Engineer: The target is a bacterial BRCT domain-containing protein, possibly just one domain of it, and the binder is a 63-residue minibinder.

Target sequence: MKQLGIEPKGEKISAKTRAQLAFAGKTFVLTGTLPSMTREEASAKIEALGGRVTGSVSKKTDYVLAGSEAGSKLEKAKELDVKIIDEAEFRKML

Starting binder: MRRMIRRILDILNDRIRILRELIERYEENGEIYRILIRRKDYLVFIYVILYRILKRMEEEENQ

Where is the site?

Analyst: The binder's two helices lie against target Leu21 and Ala22, the helix from Ala44 to Leu49, and the chain's end, Arg91 to Leu94. All structures and binding effects here are computed predictions, not measurements. Each candidate carries binder mutations made on the best design so far, the reference.

Engineer: Binder Tyr47 rests on target Ala48 and Leu49, while Arg52 grazes target Ala44. I'm curious whether phenylalanine in place of Tyr47 and glutamine in place of Arg52 hold the target more firmly.

Analyst: No, less firmly, by prediction. Phe47 adds target Leu21 and binder Arg17 reaches target Gln20, but binder Tyr33 and Val44 lose target Lys92 and Lys45. Those losses may outweigh the gains.

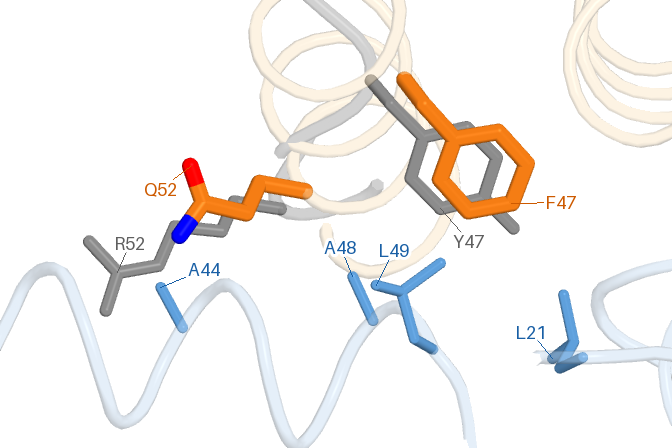
Phe47 and Gln52 near target Leu21, Ala44, Ala48 and Leu49, with old side chains gray, new ones orange and target residues blue. In every panel, a dashed line is a polar contact in that particular model; the text follows the consensus of the predictions, so the two can differ.

Engineer: Binder Asn13 touches target Leu21, and Val48 meets target Ala44 and Lys45. Would histidine in place of Asn13 and tryptophan in place of Val48 give me a better binder?

Analyst: No, a far worse one is predicted, with no reliable placement. Tryptophan may be too bulky against the target helix, though histidine could also contribute.

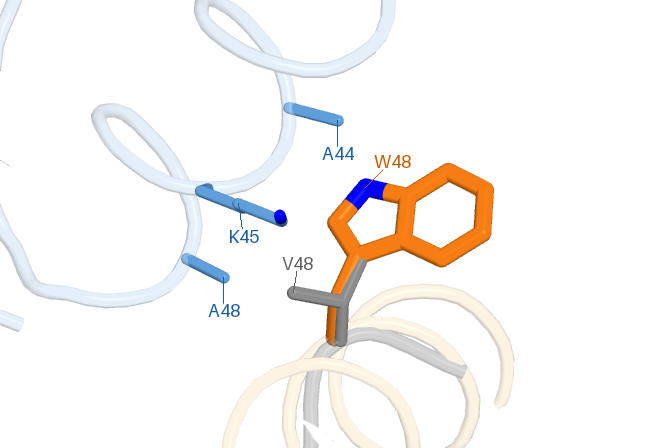
Tryptophan in place of Val48, overlaid on the reference pose by target Ala44, Lys45 and Ala48.

Engineer: Binder Arg2 has no lasting contact, and Glu28, in the loop, forms a salt bridge with target Lys92. Do lysine in place of Arg2 and asparagine in place of Glu28 leave binding unchanged?

Analyst: No, predicted binding goes down. Neither new residue engages the target, and losing the charge pair is the likely cost.

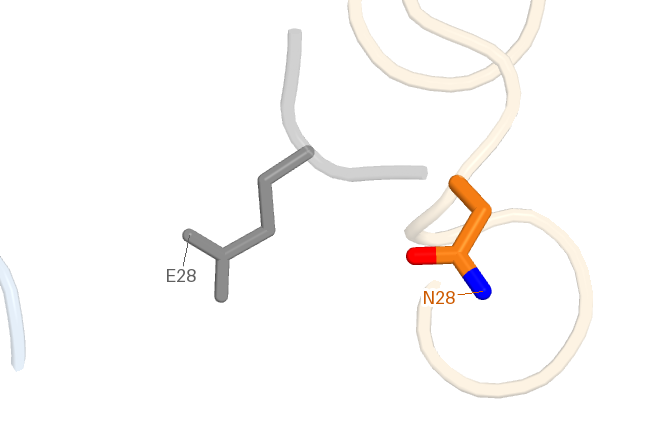
Asparagine in place of Glu28, with no target residue near enough to draw.

Engineer: Binder Asp14 has no steady partner, while Arg20 touches target Ala22 and hydrogen-bonds to the target backbone at Met93 and Leu94. Is the grip firmer with asparagine in place of Asp14 and alanine in place of Arg20?

Analyst: No, it is predicted to be far weaker, without a dependable pose. Alanine's side chain cannot make those bonds, which probably anchor the first helix.

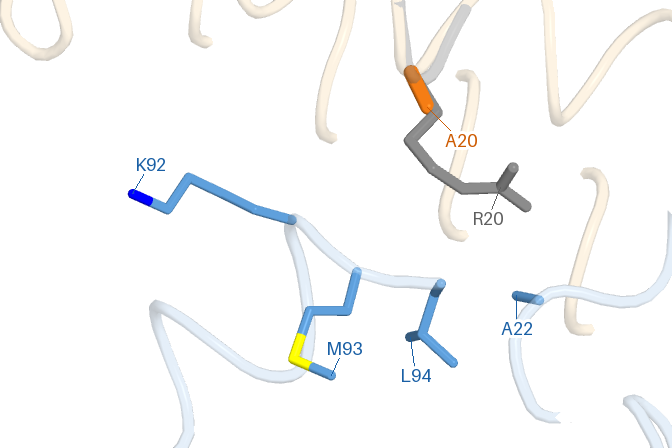
Alanine in place of Arg20, overlaid by target Ala22, Met93 and Leu94.

Engineer: Binder Arg6 makes no stable contact, and Ile37 only brushes target Arg91 and Lys92. Would ordering valine in place of Arg6 and phenylalanine in place of Ile37 get me a better binder?

Analyst: Yes, a better predicted binder, which becomes the reference. Val6 lies on the target loop from Gly10 to Lys12, and Phe37 against target Arg91 and Lys92. Binder Arg2 and Leu54 gain target Glu11 and Ile13, though binder Tyr33 and Val44 lose contacts. Both new side chains plausibly suit the carbon stretches of these charged target residues.

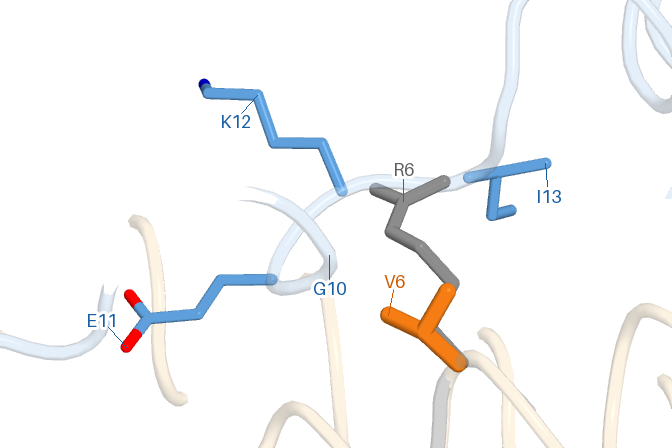
Valine in place of Arg6, beside target Gly10 through Ile13.

Engineer: Binder Asn13 now touches target Thr17, and Lys40 hydrogen-bonds to the target backbone at Arg91 and Leu94. Do aspartate in place of Asn13 and glutamate in place of Lys40 leave binding unchanged?

Analyst: No, computed binding falls sharply, and no trustworthy pose emerges. Glutamate cannot donate lysine's hydrogen bonds and probably repels the backbone oxygens, though aspartate may hurt too.

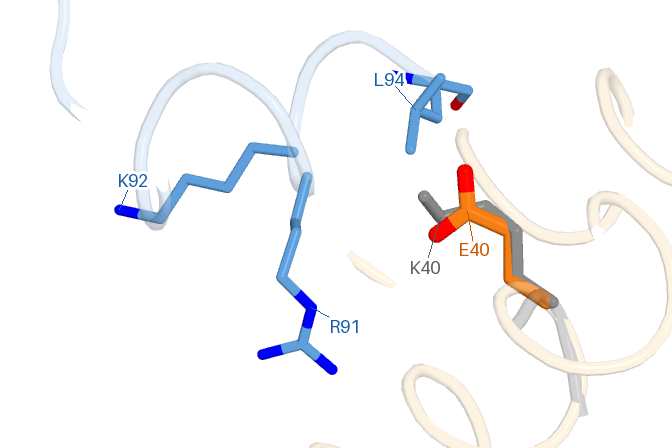
Glutamate in place of Lys40, overlaid by target Arg91, Lys92 and Leu94.

Engineer: Binder Glu28 pairs with target Lys92, and Leu54 touches target Ile13. Do aspartate in place of Glu28 and glutamate in place of Leu54 tighten the hold?

Analyst: No, the modelled hold loosens. Both contacts vanish, binder Arg2 loses target Glu11, and binder Val6 trades target Gly10 and Glu11 for Ser14. Aspartate seems too short for the bridge, and glutamate too polar for isoleucine.

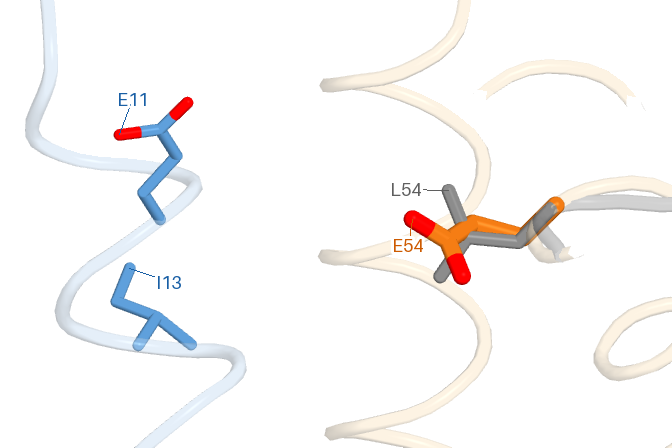
Glutamate in place of Leu54, with target Glu11 and Ile13.

Engineer: Binder Asp10 hydrogen-bonds to target Thr17, and Asp41 forms a salt bridge with target Arg91. Would glutamate in place of Asp10 and methionine in place of Asp41 make a better binder?

Analyst: Yes, this candidate is predicted to be better and becomes the reference. Glu10 bonds to target Ser14's backbone and side chain while still touching Thr17. Met41 lies against target Arg91 and Leu94. Binder Asn13 regains target Leu21, and binder Lys40 its bond to target Lys92. Longer reach and nonpolar packing may together repay the lost bridge.

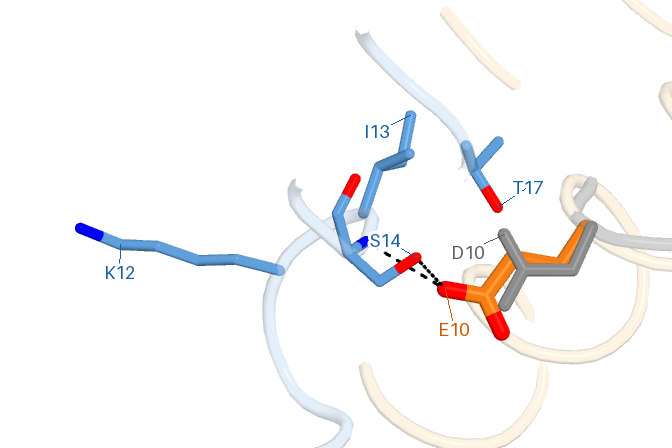
Glutamate in place of Asp10, near target Ser14 and Thr17.

Engineer: Binder Ile16 grazes target Leu94, and Arg20 bonds to the target backbone at Met93 and Leu94. Is binding unchanged with valine in place of Ile16 and asparagine in place of Arg20?

Analyst: No, predicted binding drops steeply. Val16 still grazes target Leu94, but Asn20 keeps only the Leu94 bond. It is probably too short to span both backbone sites.

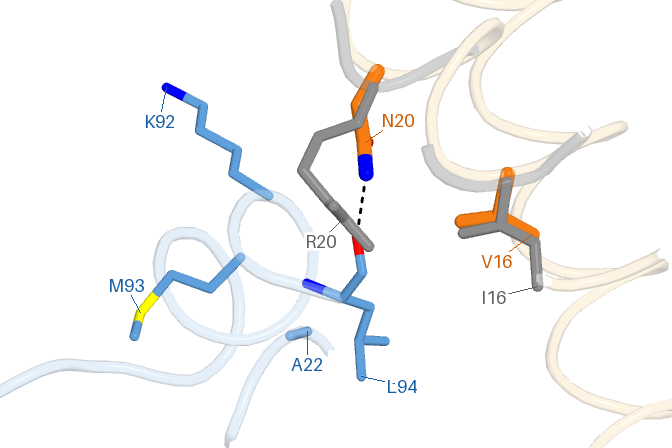
Asn20 and Val16 replacing arginine and isoleucine, near target Ala22, Met93 and Leu94.

Engineer: Binder Tyr51 sits on target Glu47 and Ala48, and Arg52 skims target Ala44. I wonder whether phenylalanine in place of Tyr51 and glutamine in place of Arg52 bind more firmly.

Analyst: No, about as firmly in the prediction, so the reference stays. Phe51 keeps both contacts and adds target Ile13, while Gln52 remains marginal. The tyrosine hydroxyl looks dispensable.

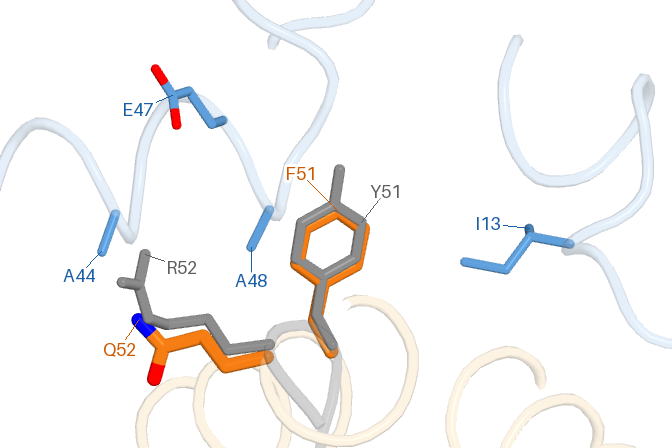
Phe51 and Gln52 replacing tyrosine and arginine, near target Ile13, Ala44, Glu47 and Ala48.

Engineer: Binder Arg20 holds the target's terminal backbone, and Tyr47 covers target Ala48 and Leu49. Would leucine in place of Arg20 and lysine in place of Tyr47 improve the binder?

Analyst: No, it is expected to be much worse, and its placement is uncertain. Leucine offers no side-chain hydrogen bonds, and lysine brings charge to a nonpolar patch. Either could be responsible.

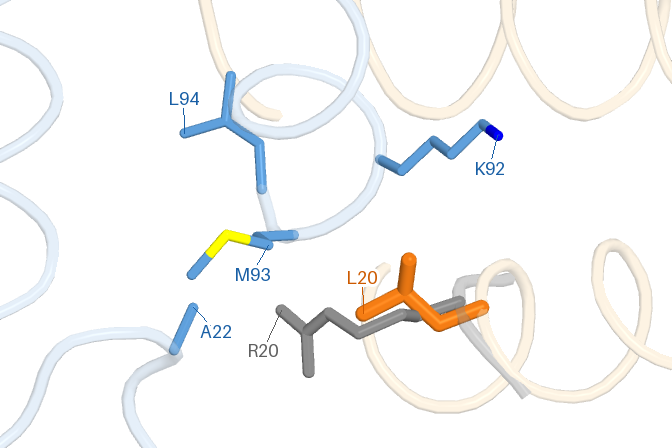
Leucine in place of Arg20, overlaid by target Ala22, Met93 and Leu94.

Engineer: Starting from those same backbone bonds and the slight touch on target Ala44, do lysine in place of Arg20 and tyrosine in place of Arg52 leave binding unchanged?

Analyst: Yes, computed binding is about unchanged, and the reference stands. Lys20 bonds to target Met93's backbone and touches Leu94. Tyr52 rests on target Ala44, bonding to its backbone and to Glu47. Lysine may largely substitute for arginine, or tyrosine may offset a loss.

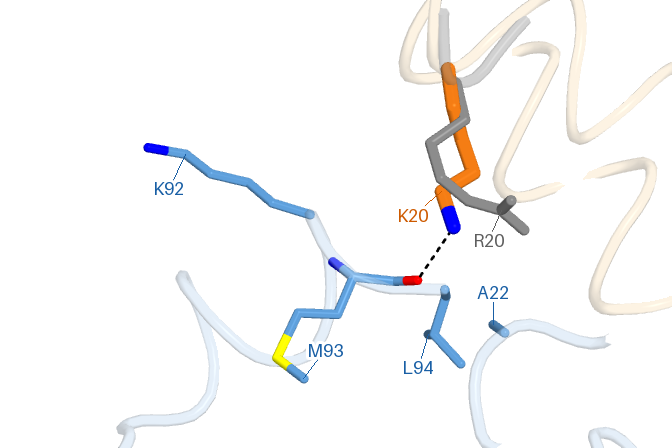
Lysine in place of Arg20, near target Met93 and Leu94.

Engineer: Binder Val44 touches target Leu94, and Arg52 hardly reaches target Ala44. Is the target held more firmly with methionine in place of each?

Analyst: No, far less firmly, as modelled. Met44 adds target Leu49 and Met52 stays marginal, but binder Asn13, Arg17 and Phe37 lose target Leu21, Gln20 and Lys92, respectively. The longer residue at 44 may wedge the surfaces apart.

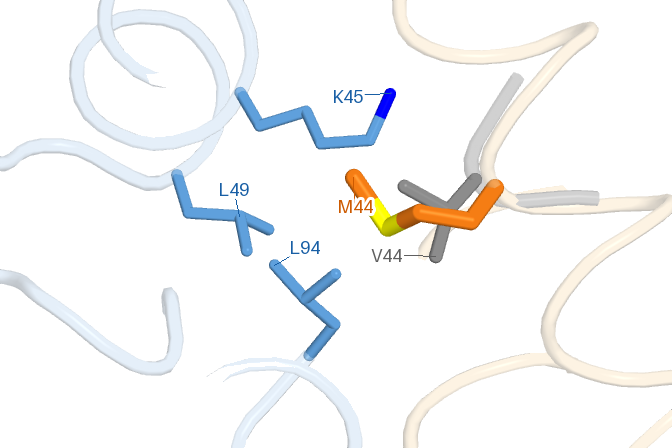
Methionine in place of Val44, near target Lys45, Leu49 and Leu94.

Engineer: Would histidine in place of Arg20, which bonds to target Met93 and Leu94, and valine in place of Tyr47, which covers target Ala48 and Leu49, be a better order?

Analyst: No, the prediction is far worse, with no convincing arrangement. Both replacements are shorter and may fail to reach their partners.

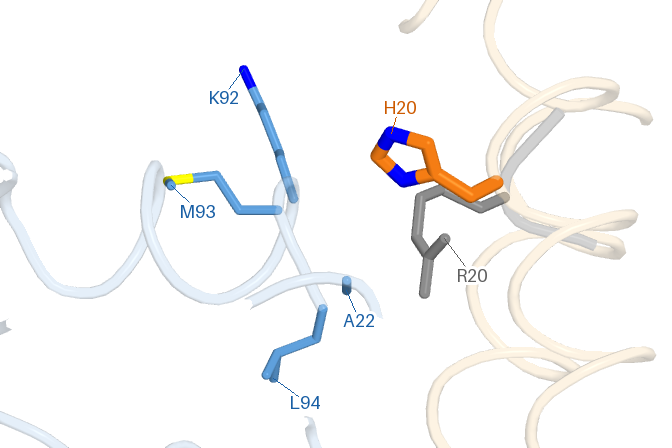
Histidine in place of Arg20, with target Ala22, Met93 and Leu94.

Engineer: Binder Val6 lies along target Gly10 to Lys12, and Glu10 engages target Ser14 and Thr17. Do arginine in place of Val6 and aspartate in place of Glu10 leave binding as it is?

Analyst: No, predicted binding falls heavily, leaving no reliable pose. The hold on the target loop probably weakens. Yet the starting binder has both residues, so the contacts don't fully explain so large a drop.

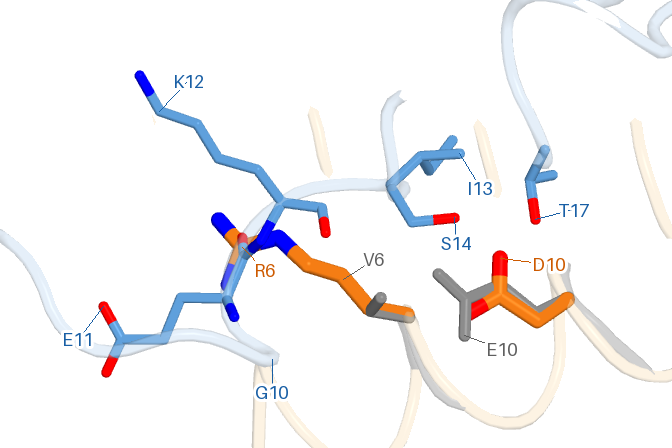
Arg6 and Asp10 replacing valine and glutamate, overlaid by target Gly10 through Ser14 and Thr17.

Engineer: Binder Arg2 now forms a salt bridge with target Glu11, and Tyr47 still covers target Ala48 and Leu49. Do lysine in place of Arg2 and phenylalanine in place of Tyr47 give a firmer hold?

Analyst: Yes, a firmer predicted hold, making this the reference. Lys2 keeps the bridge, and Phe47 adds target Leu21, plausibly suiting that nonpolar patch. Each mutation also appears in an earlier losing candidate, so companion mutations or the surrounding interface seem to matter.

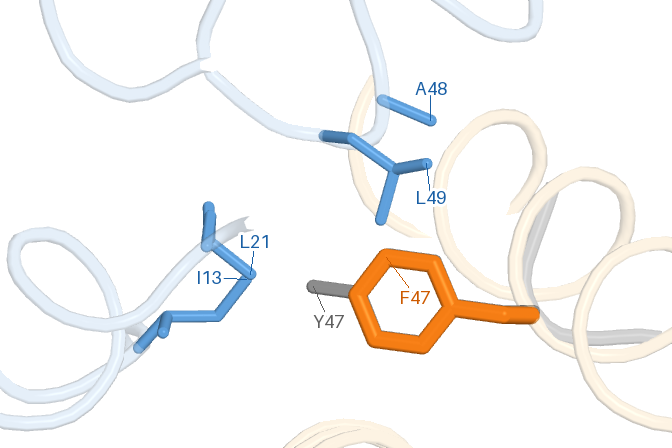
Phenylalanine in place of Tyr47, near target Leu21, Ala48 and Leu49.

Engineer: Binder Lys40 bonds to the target backbone at Arg91, Lys92 and Leu94, and Val48 nestles against target Ala44, Lys45 and Ala48. Would tyrosine in place of Lys40 and isoleucine in place of Val48 give a better binder?

Analyst: No, a far worse one by computation, lacking a credible pose. Tyrosine probably cannot reproduce lysine's bonds, and isoleucine may crowd the target helix.

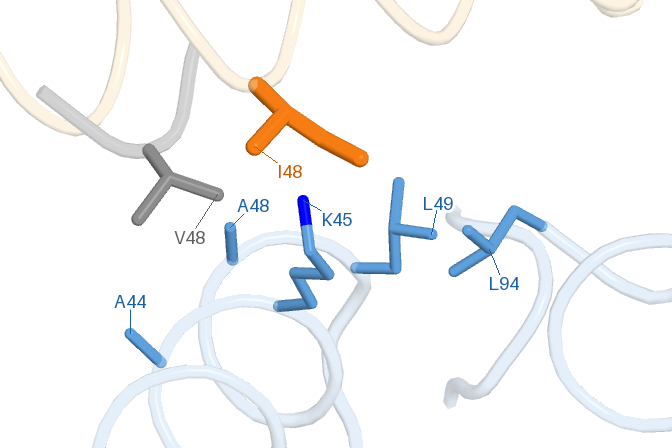
Isoleucine in place of Val48, with target Ala44, Lys45 and Ala48.

Engineer: Binder Lys40 makes those same bonds, and Tyr51 rests on target Glu47 and Ala48. Is binding unchanged with glutamate in place of Lys40 and histidine in place of Tyr51?

Analyst: No, expected binding goes far down, with no dependable placement. Charge reversal at 40 is again the likely cause, though histidine's share is unknown.

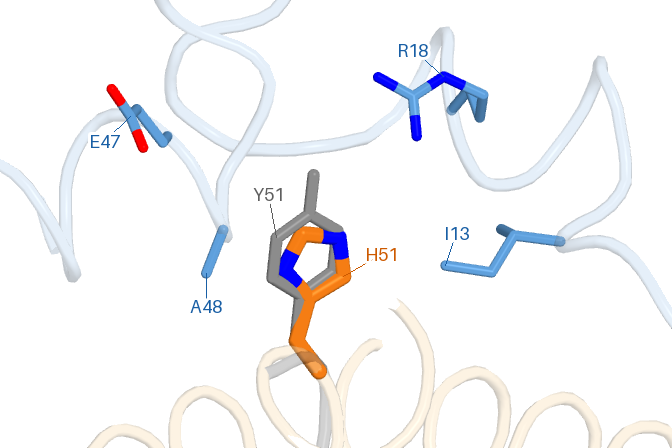
Histidine in place of Tyr51, overlaid by target Ile13, Arg18, Glu47 and Ala48.

Engineer: Which design is best overall?

Analyst: The one carrying Lys2, Val6, Glu10, Phe37, Met41 and Phe47. It is predicted to bind far better than the start, with a confidently modelled interface.

Final binder: MKRMIVRILEILNDRIRILRELIERYEENGEIYRILFRRKMYLVFIFVILYRILKRMEEEENQ

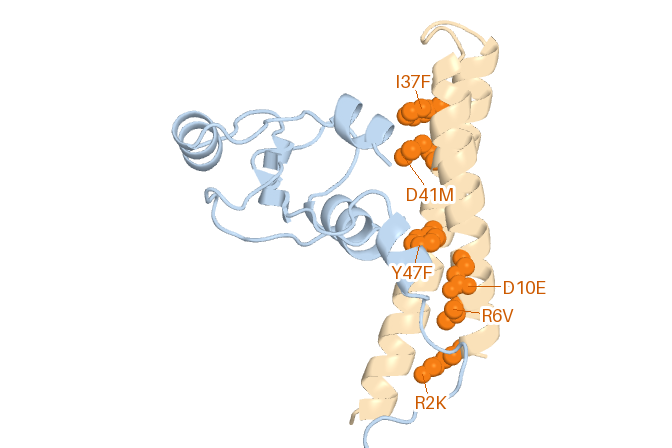
The whole final complex, target pale blue and binder pale orange, with side chains that differ from the start as orange spheres.

Engineer: What does this target want from a binder?

Analyst: The predictions favor long, positive hydrogen-bond donors at binder positions 20 and 40, facing the backbone at the target's end: arginine or perhaps lysine at 20, and lysine at 40. Nearby, they favor Phe37 and Met41 for packing, and Glu28 for reaching target Lys92.

Along the target loop, they favor a positive residue at binder position 2, valine at 6, glutamate at 10 and leucine at 54. Against the target's central helix and Leu94, they favor aromatic rings at binder positions 47 and 51 and compact valines at 44 and 48.

They disfavor short or nonpolar residues at 20, an acid at 40, shorter side chains at 28, extra bulk at 44 or 48, and charge on the nonpolar contacts. Because the mutations all come in pairs, each single-position preference remains an inference.